Target: Sensor of ECF-type sigma factor, from Lewinellaceae.

Target sequence: MKKWMIMLVCLFGATLAQAQFFDDPEPAESQGPIMERVRAQRIAFITDQMKLTPSESERFWPVMREFENKEAAVRKKYRLTRRIDDLTDAEAEEALNNRLKMEEELLTLKREYAGKLLDVLPGRKLILYHKADLEFKRMILERAGQLRRNNRNGFKNN

Starting binder, a 65-residue minibinder and the first reference: MSKSDNKRKIAIIKLIKEALRDTGSDEAEELMFALEDIAKGGGDDSEEELDRVLARAERLMRSES

The predicted pose of the binder on its target:
Amino acid sequence: MKKWMIMLVCLFGATLAQAQFFDDPEPAESQGPIMERVRAQRIAFITDQMKLTPSESERFWPVMREFENKEAAVRKKYRLTRRIDDLTDAEAEEALNNRLKMEEELLTLKREYAGKLLDVLPGRKLILYHKADLEFKRMILERAGQLRRNNRNGFKNN
Amino acid sequence: MSKSDNKRKIAIIKLIKEALRDTGSDEAEELMFALEDIAKGGGDDSEEELDRVLARAERLMRSES
Repeated sequence: MKKWMIMLVCLFGATLAQAQFFDDPEPAESQGPIMERVRAQRIAFITDQMKLTPSESERFWPVMREFENKEAAVRKKYRLTRRIDDLTDAEAEEALNNRLKMEEELLTLKREYAGKLLDVLPGRKLILYHKADLEFKRMILERAGQLRRNNRNGFKNN
Repeated sequence: MSKSDNKRKIAIIKLIKEALRDTGSDEAEELMFALEDIAKGGGDDSEEELDRVLARAERLMRSES
């Protein structure tokens, strides 16, 4: 039996956080204990920032997850397969056209889901989502920076 | 070099990629490619390059507001 250090997810400095980011990956779980923890922390953070009740959270997140899956699928459909610097002129023209098509599809999707989300939340709460999501992304980057500084300067253990 | 150090580098790369997810800018795409190169073990400079990518990602997220 292999010893797995399964840790609680906490990007914000709880007493359990540092070892969880550095567990040895296994092929079967390489998609990621850390990313599962990050996703759980994101849900908790955004739910709190939007001031959702438990009932509102239960209605909101299934719809938002559906939107996020579809948004990811649209972006994947149009994702570049090569660096911009490596494109020929013909490939660059195609990439410009594909970017416009992607933006059009994303706008249509966003309008559809704005309607669906307004069916489950009042607008005064829904409008808080964008700022909450952006704040969480900044917090992830701050945490990544802390992990970098601690690793480069030896141990933080002070 | 060490397996532990490499795993930590990969974890940090995953965090940066998650923050850049769905940003949709050319700079975010460039940073995503740079992170892939770093993950593949991009030579002696990979640690400094990771720091530069992180700083660019931080500036990008600050400007999104």

The structures and binding outcomes below all come from computation; they are plausible, but nothing here has been measured.

## Round 1: positions 12 and 57

Quick sanity check on isoleucine 12 to tryptophan plus alanine 57 to phenylalanine: gain, loss, or wash?

Result: Loss, and a large one by prediction. The reference stays as it was. In it, the binder's Ile12, on helix 1, rests against the target's Leu147 and Arg148, while Ala57, on helix 3, touches the target's Leu141. With both edits in place, the model finds no reliable placement for the binder, so the new contacts can't be read. Both edits put a large aromatic ring where a smaller side chain sat, so crowding is a reasonable inference. The round can't say which ring matters more.

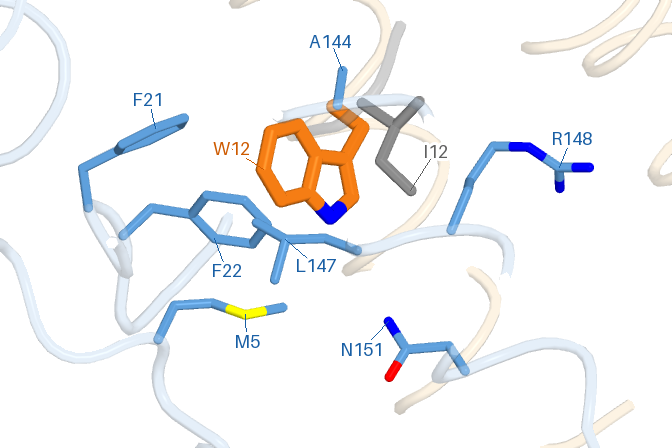
Isoleucine 12 to tryptophan, with the old side chain in gray, the new one in orange and target residues in blue, including Ala144, Leu147, Arg148 and Asn151. Throughout, dashed lines are the polar contacts of just the one model drawn; the text follows the consensus of the predictions, so the two can differ.

## Round 2: positions 18 and 54

Compare the variant carrying glutamate 18 to lysine and leucine 54 to valine with the reference: which is predicted to bind the target more tightly?

Result: The reference, by a wide predicted margin, so it is kept. Its Glu18, on helix 1, lies against the target's Met35 and Ile140; Lys18 holds no lasting contact. On helix 3, Leu54 touches the target's Ala144, and the shorter Val54 touches both Ala144 and Arg148. Nearby, the binder's Leu15 lets go of Ala144, while Asp51 and Glu58 pick up new contacts. The lost helix 1 contacts may explain the drop, but the two edits came together and neither can be blamed alone.

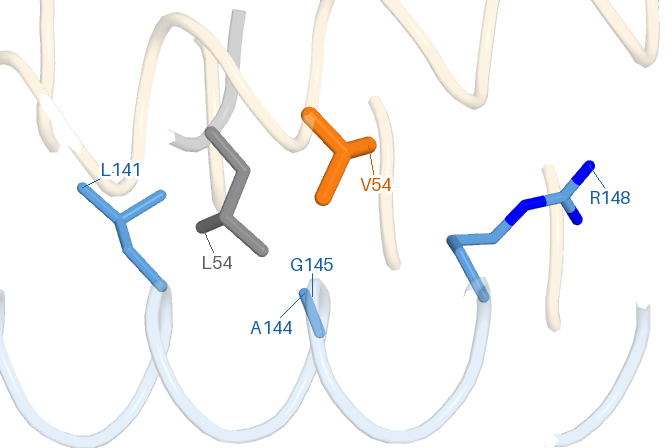
Leucine 54 to valine, shown with the target's Leu141, Ala144, Gly145 and Arg148.

## Round 3: positions 15, 16 and 50

Relative to the reference, is the variant with leucine 15 to phenylalanine, isoleucine 16 to arginine and leucine 50 to isoleucine a tighter or a looser binder of the target?

Result: Looser, with a large predicted drop. The reference carries on. Its Leu15 and Ile16 are neighbors on helix 1: Leu15 meets the target's Ile140 and Ala144, and Ile16 meets Leu141. Leu50, on helix 3, lies against Arg148. The variant's placement is too uncertain to read. Arg16 would bring a charge to a greasy contact, which is a likely problem, though the larger Phe15 could also contribute.

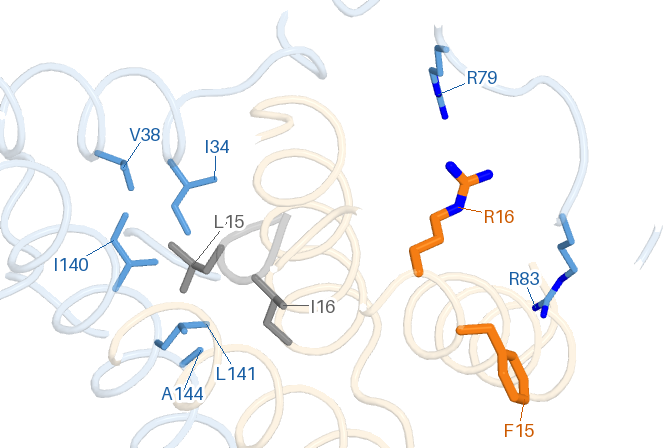
Leucine 15 to phenylalanine and isoleucine 16 to arginine, with the variant laid onto the earlier design's pose, near the target's Ile140, Leu141 and Ala144.

## Round 4: positions 47 and 64

Which better describes the variant with glutamate 47 to proline and glutamate 64 to lysine: a stronger binder than the reference, or a weaker one?

Result: Neither; it is predicted to bind about equally well, and the reference is retained. In the reference, Glu47, on helix 3, forms a salt bridge with the target's Arg148, and its backbone hydrogen-bonds to the same residue. Pro47 keeps only the backbone bond. Near the binder's end, Lys64 still touches the target's Leu134, as Glu64 did, and its backbone gains a hydrogen bond to Arg138. That gain may offset the lost salt bridge, though the pairing leaves this open.

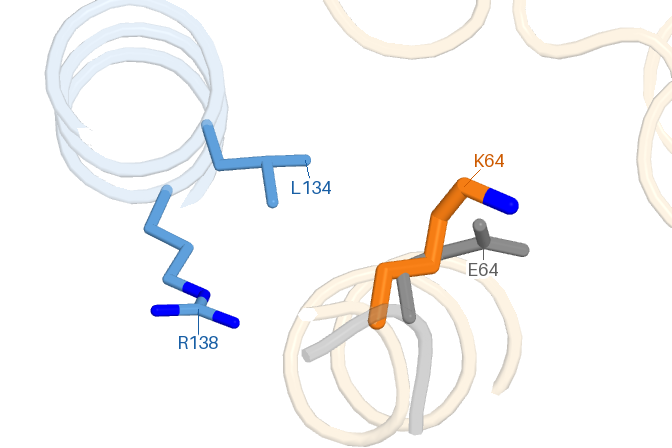
Glutamate 64 to lysine, beside the target's Leu134 and Arg138.

## Round 5: positions 51 and 64

If you can, please tell me: with aspartate 51 to leucine and glutamate 64 to alanine, is the binder expected to become less sticky toward the target?

Result: No, about equally sticky by prediction. The reference does not change. Its Asp51, on helix 3, makes salt bridges with the target's Arg148 and Arg152. Leu51 gives those up but still lies along Arg148. Ala64 keeps the touch on Leu134, and its backbone bonds to Arg138. Elsewhere, Leu54 gains Leu141, while Leu50 loses Arg148. One inference is that greasy contact along arginine's long side chain partly makes up for the missing charge pairs.

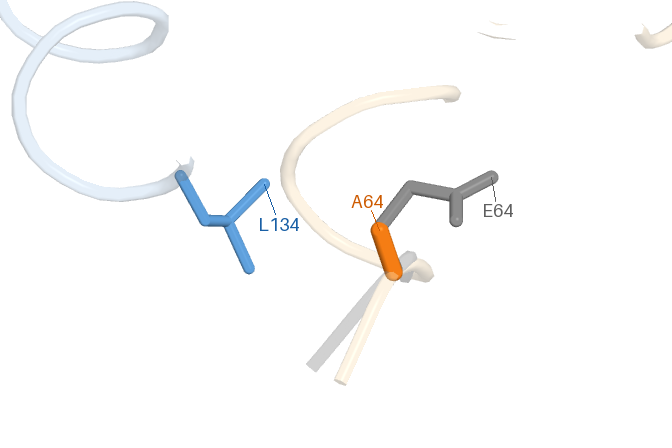
Glutamate 64 to alanine, next to the target's Leu134.

## Round 6: positions 32 and 61

Quick sanity check on methionine 32 to lysine plus methionine 61 to isoleucine: gain, loss, or wash?

Result: Gain, by prediction, and this variant becomes the new reference. Residue 32, on helix 2, has no lasting target contact before or after. On helix 3, Ile61 keeps Met61's contacts with the target's Lys137 and Leu141 but loses a backbone hydrogen bond to Arg138. Elsewhere, the binder's Asp22 gains a salt bridge with Lys137, and Arg8 reaches Leu147. The new charge pair may help, but the contacts don't show which edit is responsible.

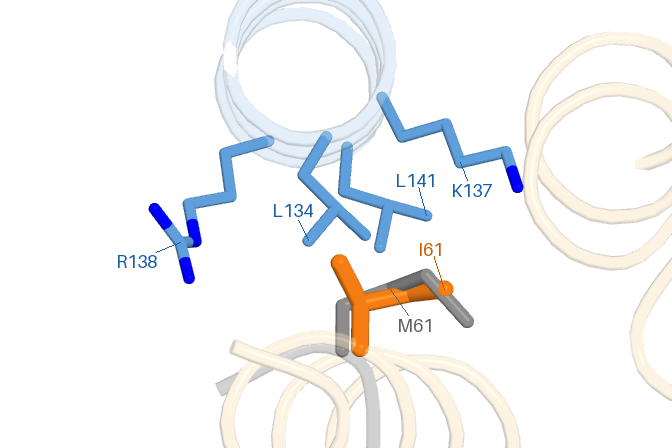
Methionine 61 to isoleucine, with the target's Leu134, Lys137, Arg138 and Leu141.

## Round 7: positions 32 and 51

Compare the variant carrying lysine 32 to tryptophan and aspartate 51 to tryptophan with the reference: which is predicted to bind the target more tightly?

Result: The reference, by a clear predicted margin, and it stays in place. Trp32 finds a contact that Lys32 lacked, against the target's Phe21. Trp51 lies on Arg148 but loses Asp51's salt bridges with Arg148 and Arg152. The whole binder also shifts, and Glu36 loses its salt bridge with the target's Arg79. Losing charge at position 51 was tolerated in round 5, so the bulk of the tryptophans is the likelier trouble, without saying which one.

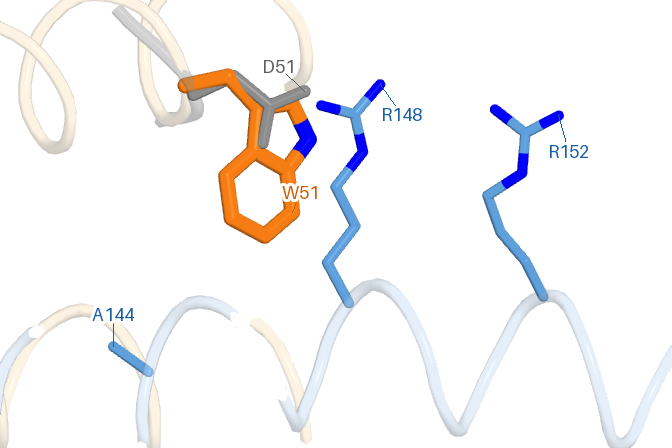
Aspartate 51 to tryptophan, near the target's Ala144, Arg148 and Arg152.

## Round 8: positions 15 and 19

Relative to the reference, is the variant with leucine 15 to tyrosine and alanine 19 to lysine a tighter or a looser binder of the target?

Result: Looser, and far looser by prediction. The reference is unchanged. Its Leu15 touches the target's Arg143 and Ala144, and Ala19, one helical turn along, sits against Ile140 and Leu141. The model can't place this variant dependably, so what the new side chains touch is unknown. Both are larger and more polar than the ones they replace, a poor match for a mostly greasy patch. That is an inference about the pair, not about either edit.

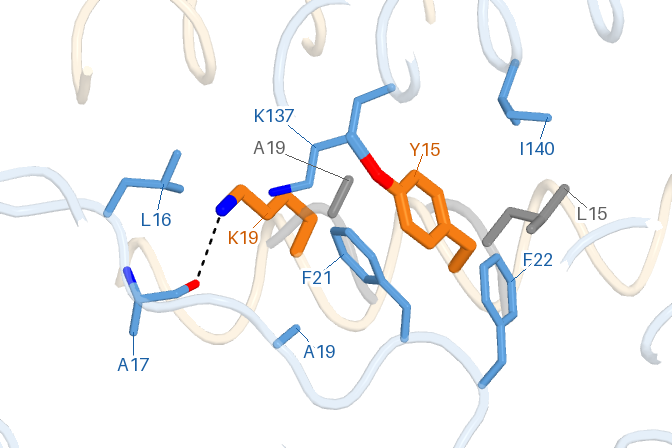
Leucine 15 to tyrosine and alanine 19 to lysine, with target residues including Phe21, Phe22, Lys137 and Ile140.

## Round 9: positions 22 and 36

Which better describes the variant with aspartate 22 to glycine and glutamate 36 to isoleucine: a stronger binder than the reference, or a weaker one?

Result: A weaker one, by prediction, so the reference holds. Its Asp22, in the loop after helix 1, forms a salt bridge with the target's Lys137, although the acidic Glu71 and Asp133 are also close. Gly22 keeps the backbone hydrogen bond to Arg75 but has no side chain to pair with Lys137. On helix 2, Ile36 loses Glu36's salt bridge with Arg79. Two charge pairs vanish together, which plausibly accounts for the drop.

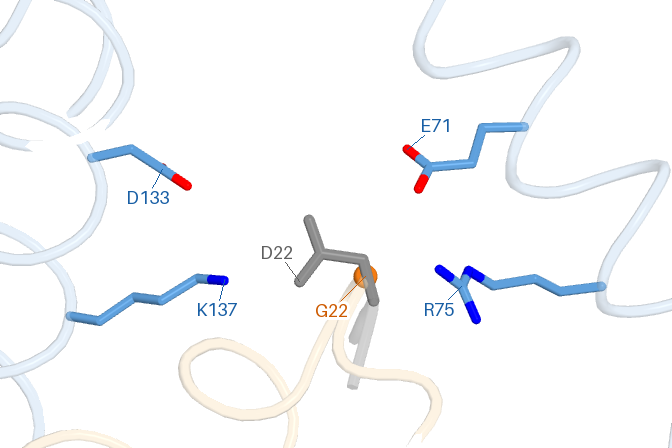
Aspartate 22 to glycine, among the target's Glu71, Arg75, Asp133 and Lys137.

## Round 10: positions 14, 32 and 36

If you can, please tell me: with lysine 14 to tyrosine, lysine 32 to leucine and glutamate 36 to aspartate, is the binder expected to become less sticky toward the target?

Result: Yes, less sticky by prediction, and the reference is kept. On helix 1, Lys14 lies against the target's Met35; Tyr14 touches Gln31 instead. Leu32 makes no lasting contact, just like Lys32. Asp36 keeps the negative charge of Glu36 but loses the salt bridge with Arg79, perhaps because its side chain is shorter. The three changes can't be separated.

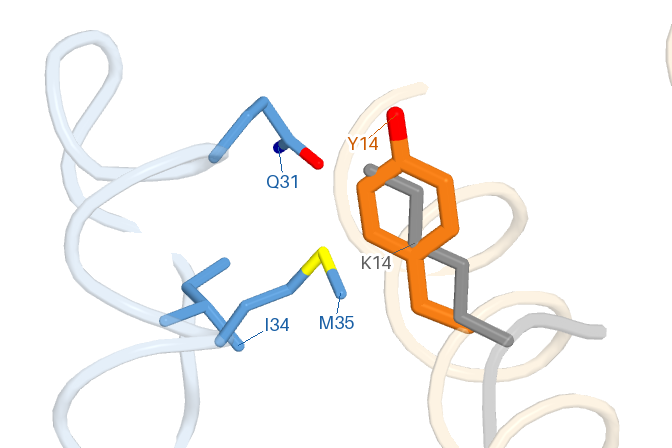
Lysine 14 to tyrosine, with the target's Gln31, Ile34 and Met35.

## Round 11: positions 14, 24 and 47

Quick sanity check on lysine 14 to isoleucine, glycine 24 to aspartate and glutamate 47 to leucine: gain, loss, or wash?

Result: Gain, by prediction, and this variant becomes the new reference. Ile14 touches the target's Gln31, Ile34 and Met35, where Lys14 met only Met35. In the loop before helix 2, Gly24 made little contact; Asp24 forms a salt bridge with Arg75, touches Met102 and has a backbone hydrogen bond to Arg99. Leu47 trades a salt bridge with Arg148 for greasy contact with it. Glu36 loses Arg79, yet the prediction still improves. The added contacts at positions 14 and 24 plausibly help, though the credit is shared.

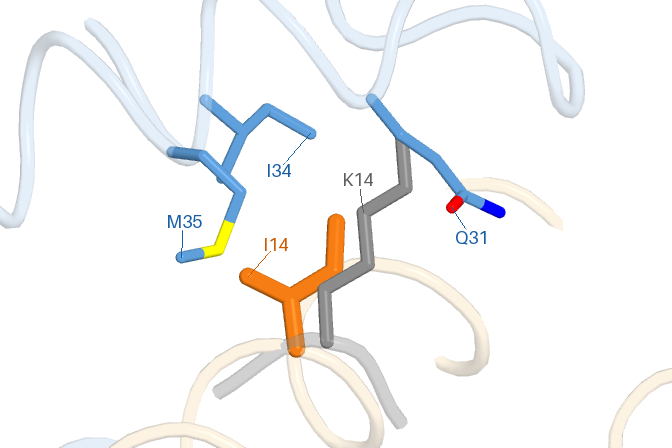
Lysine 14 to isoleucine, with the target's Gln31, Ile34 and Met35.

## Round 12: positions 6, 7 and 34

Compare the variant carrying asparagine 6 to arginine, lysine 7 to arginine and alanine 34 to asparagine with the reference: which is predicted to bind the target more tightly?

Result: Neither; they look equivalent by prediction, and the reference stays. Arg6 finds no lasting partner, as with Asn6. Arg7 forms a salt bridge with the target's Glu26 and touches Pro25, where Lys7 had only marginal contact. On helix 2, Asn34 gains a hydrogen bond to Arg83. The contacts don't explain why these additions bring no predicted benefit.

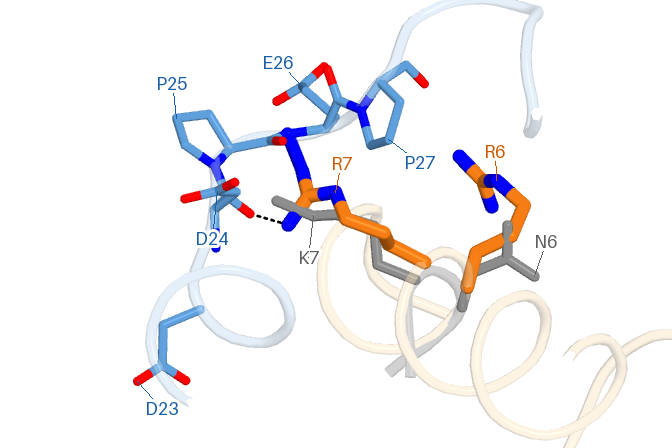
Lysine 7 to arginine and asparagine 6 to arginine, near the target's Asp24, Pro25 and Glu26.

## Round 13: positions 11 and 58

Relative to the reference, is the variant with alanine 11 to isoleucine and glutamate 58 to glutamine a tighter or a looser binder of the target?

Result: Neither; predicted affinity matches the reference, which is retained. On helix 1, Ala11 only grazes the target's Leu147, while the larger Ile11 reaches Ile34. Meanwhile, the binder's Ile14 loses Met35. On helix 3, Gln58 still touches Leu141, and its side chain adds a hydrogen bond to that residue's backbone. Gains and losses may simply cancel.

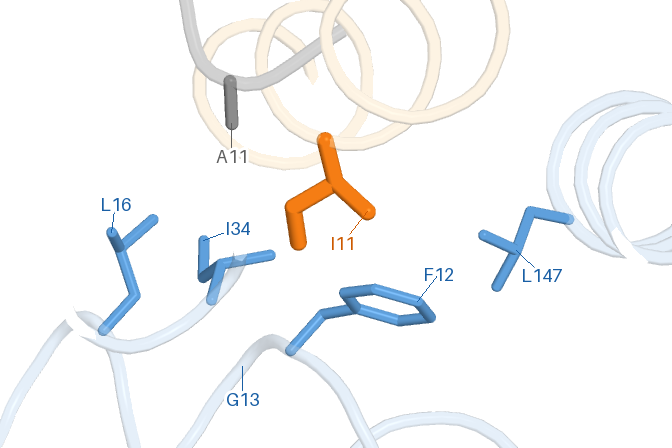
Alanine 11 to isoleucine, with target residues including Leu16, Ile34 and Leu147.

## Round 14: positions 7 and 12

Which better describes the variant with lysine 7 to glutamate and isoleucine 12 to valine: a stronger binder than the reference, or a weaker one?

Result: Neither; it is predicted to bind equivalently, so the reference stands. Val12 keeps all of Ile12's contacts, with the target's Ala144, Leu147 and Arg148. Glu7 still makes only a marginal contact with Glu26, and like charges there offer no obvious benefit. Valine is only slightly smaller than isoleucine and just as greasy, which may be why position 12 tolerates it.

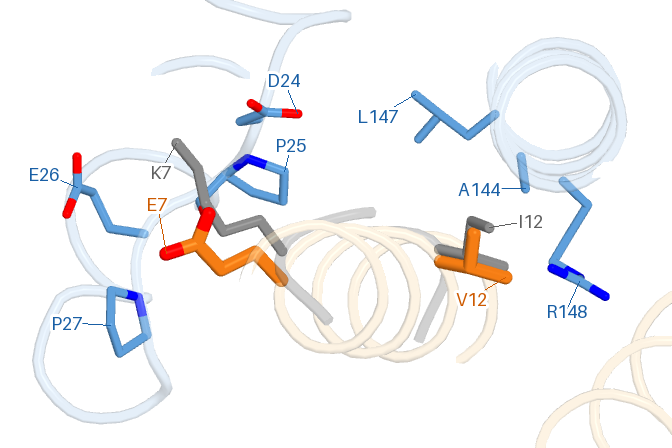
Isoleucine 12 to valine and lysine 7 to glutamate, with target residues including Glu26, Ala144, Leu147 and Arg148.

## Round 15: positions 33, 48 and 58

If you can, please tell me: with phenylalanine 33 to isoleucine, glutamate 48 to arginine and glutamate 58 to tyrosine, is the binder expected to become less sticky toward the target?

Result: Yes, less sticky by prediction, and the reference remains. On helix 2, Phe33 spans the target's Leu80, Thr81, Arg82 and Arg83; Ile33 reaches only the two arginines. Arg48 loses Glu48's slight contact with Arg148, and Tyr58 keeps Leu141. The smaller side chain at position 33 covers less of the target, a plausible but unisolated cause.

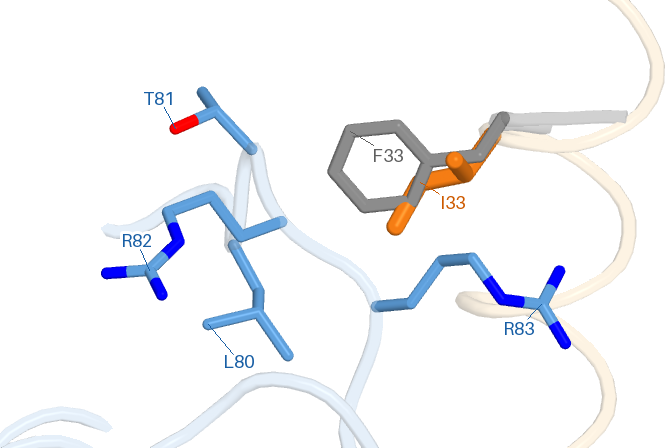
Phenylalanine 33 to isoleucine, with the target's Leu80, Thr81, Arg82 and Arg83.

## Round 16: positions 19, 33 and 54

Quick sanity check on alanine 19 to valine, phenylalanine 33 to leucine and leucine 54 to valine: gain, loss, or wash?

Result: Loss, and a large one by prediction. The reference is unchanged. Leu33 touches only the target's Arg82, and Val54 swaps Ala144 for Arg148. Val19 keeps Ile140 and Leu141 and adds Lys137, yet its helix 1 neighbors Ile12, Ile16 and Glu18 each lose a contact. Poorer packing across the interface is a fair inference, with no single edit to blame.

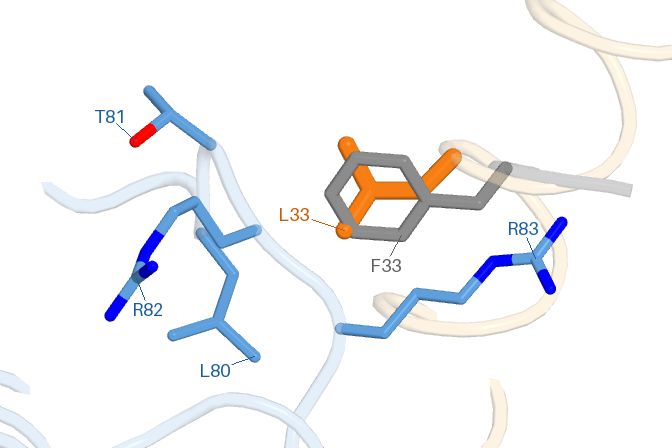
Phenylalanine 33 to leucine, with the target's Leu80, Thr81, Arg82 and Arg83.

## The design that stands

The best design overall is the variant from round 11, predicted to bind better than the starting binder. It carries isoleucine 14, aspartate 24, lysine 32, leucine 47 and isoleucine 61.

Final binder sequence: MSKSDNKRKIAIIILIKEALRDTDSDEAEELKFALEDIAKGGGDDSLEELDRVLARAERLIRSES

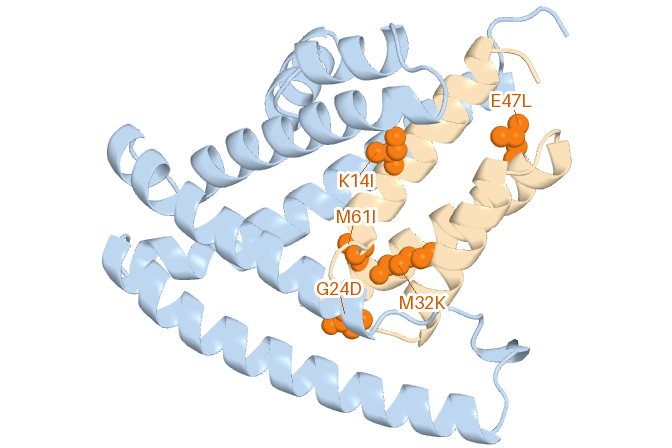
The whole final complex, target in pale blue and binder in pale orange, with the side chains that differ from the start as orange spheres.

## What this target wants from a binder

The predictions favor a greasy helix 1 face: isoleucine or valine at 12, isoleucine at 14, leucine at 15, isoleucine at 16 and small alanine at 19. These meet the target's Ile34, Met35, Ile140, Leu141, Ala144 and Leu147. Aromatic rings at 12 or 15, and charge at 16 or 19, appear only in variants with large predicted losses, always alongside other edits.

Acids suit the loop: Asp22 faces the target's Lys137 and Asp24 faces Arg75. On helix 2, Phe33 looks worth keeping, since both smaller replacements came with losses.

Helix 3 favors leucine at 54, alanine at 57 and isoleucine at 61. Positions 47 and 51 accept leucine against Arg148, so a salt bridge there seems optional; tryptophan at 51 is best avoided. Positions 7 and 64 tolerate varied side chains, so they are poor places to look for large gains. Where edits came together, these remain leads to test one at a time.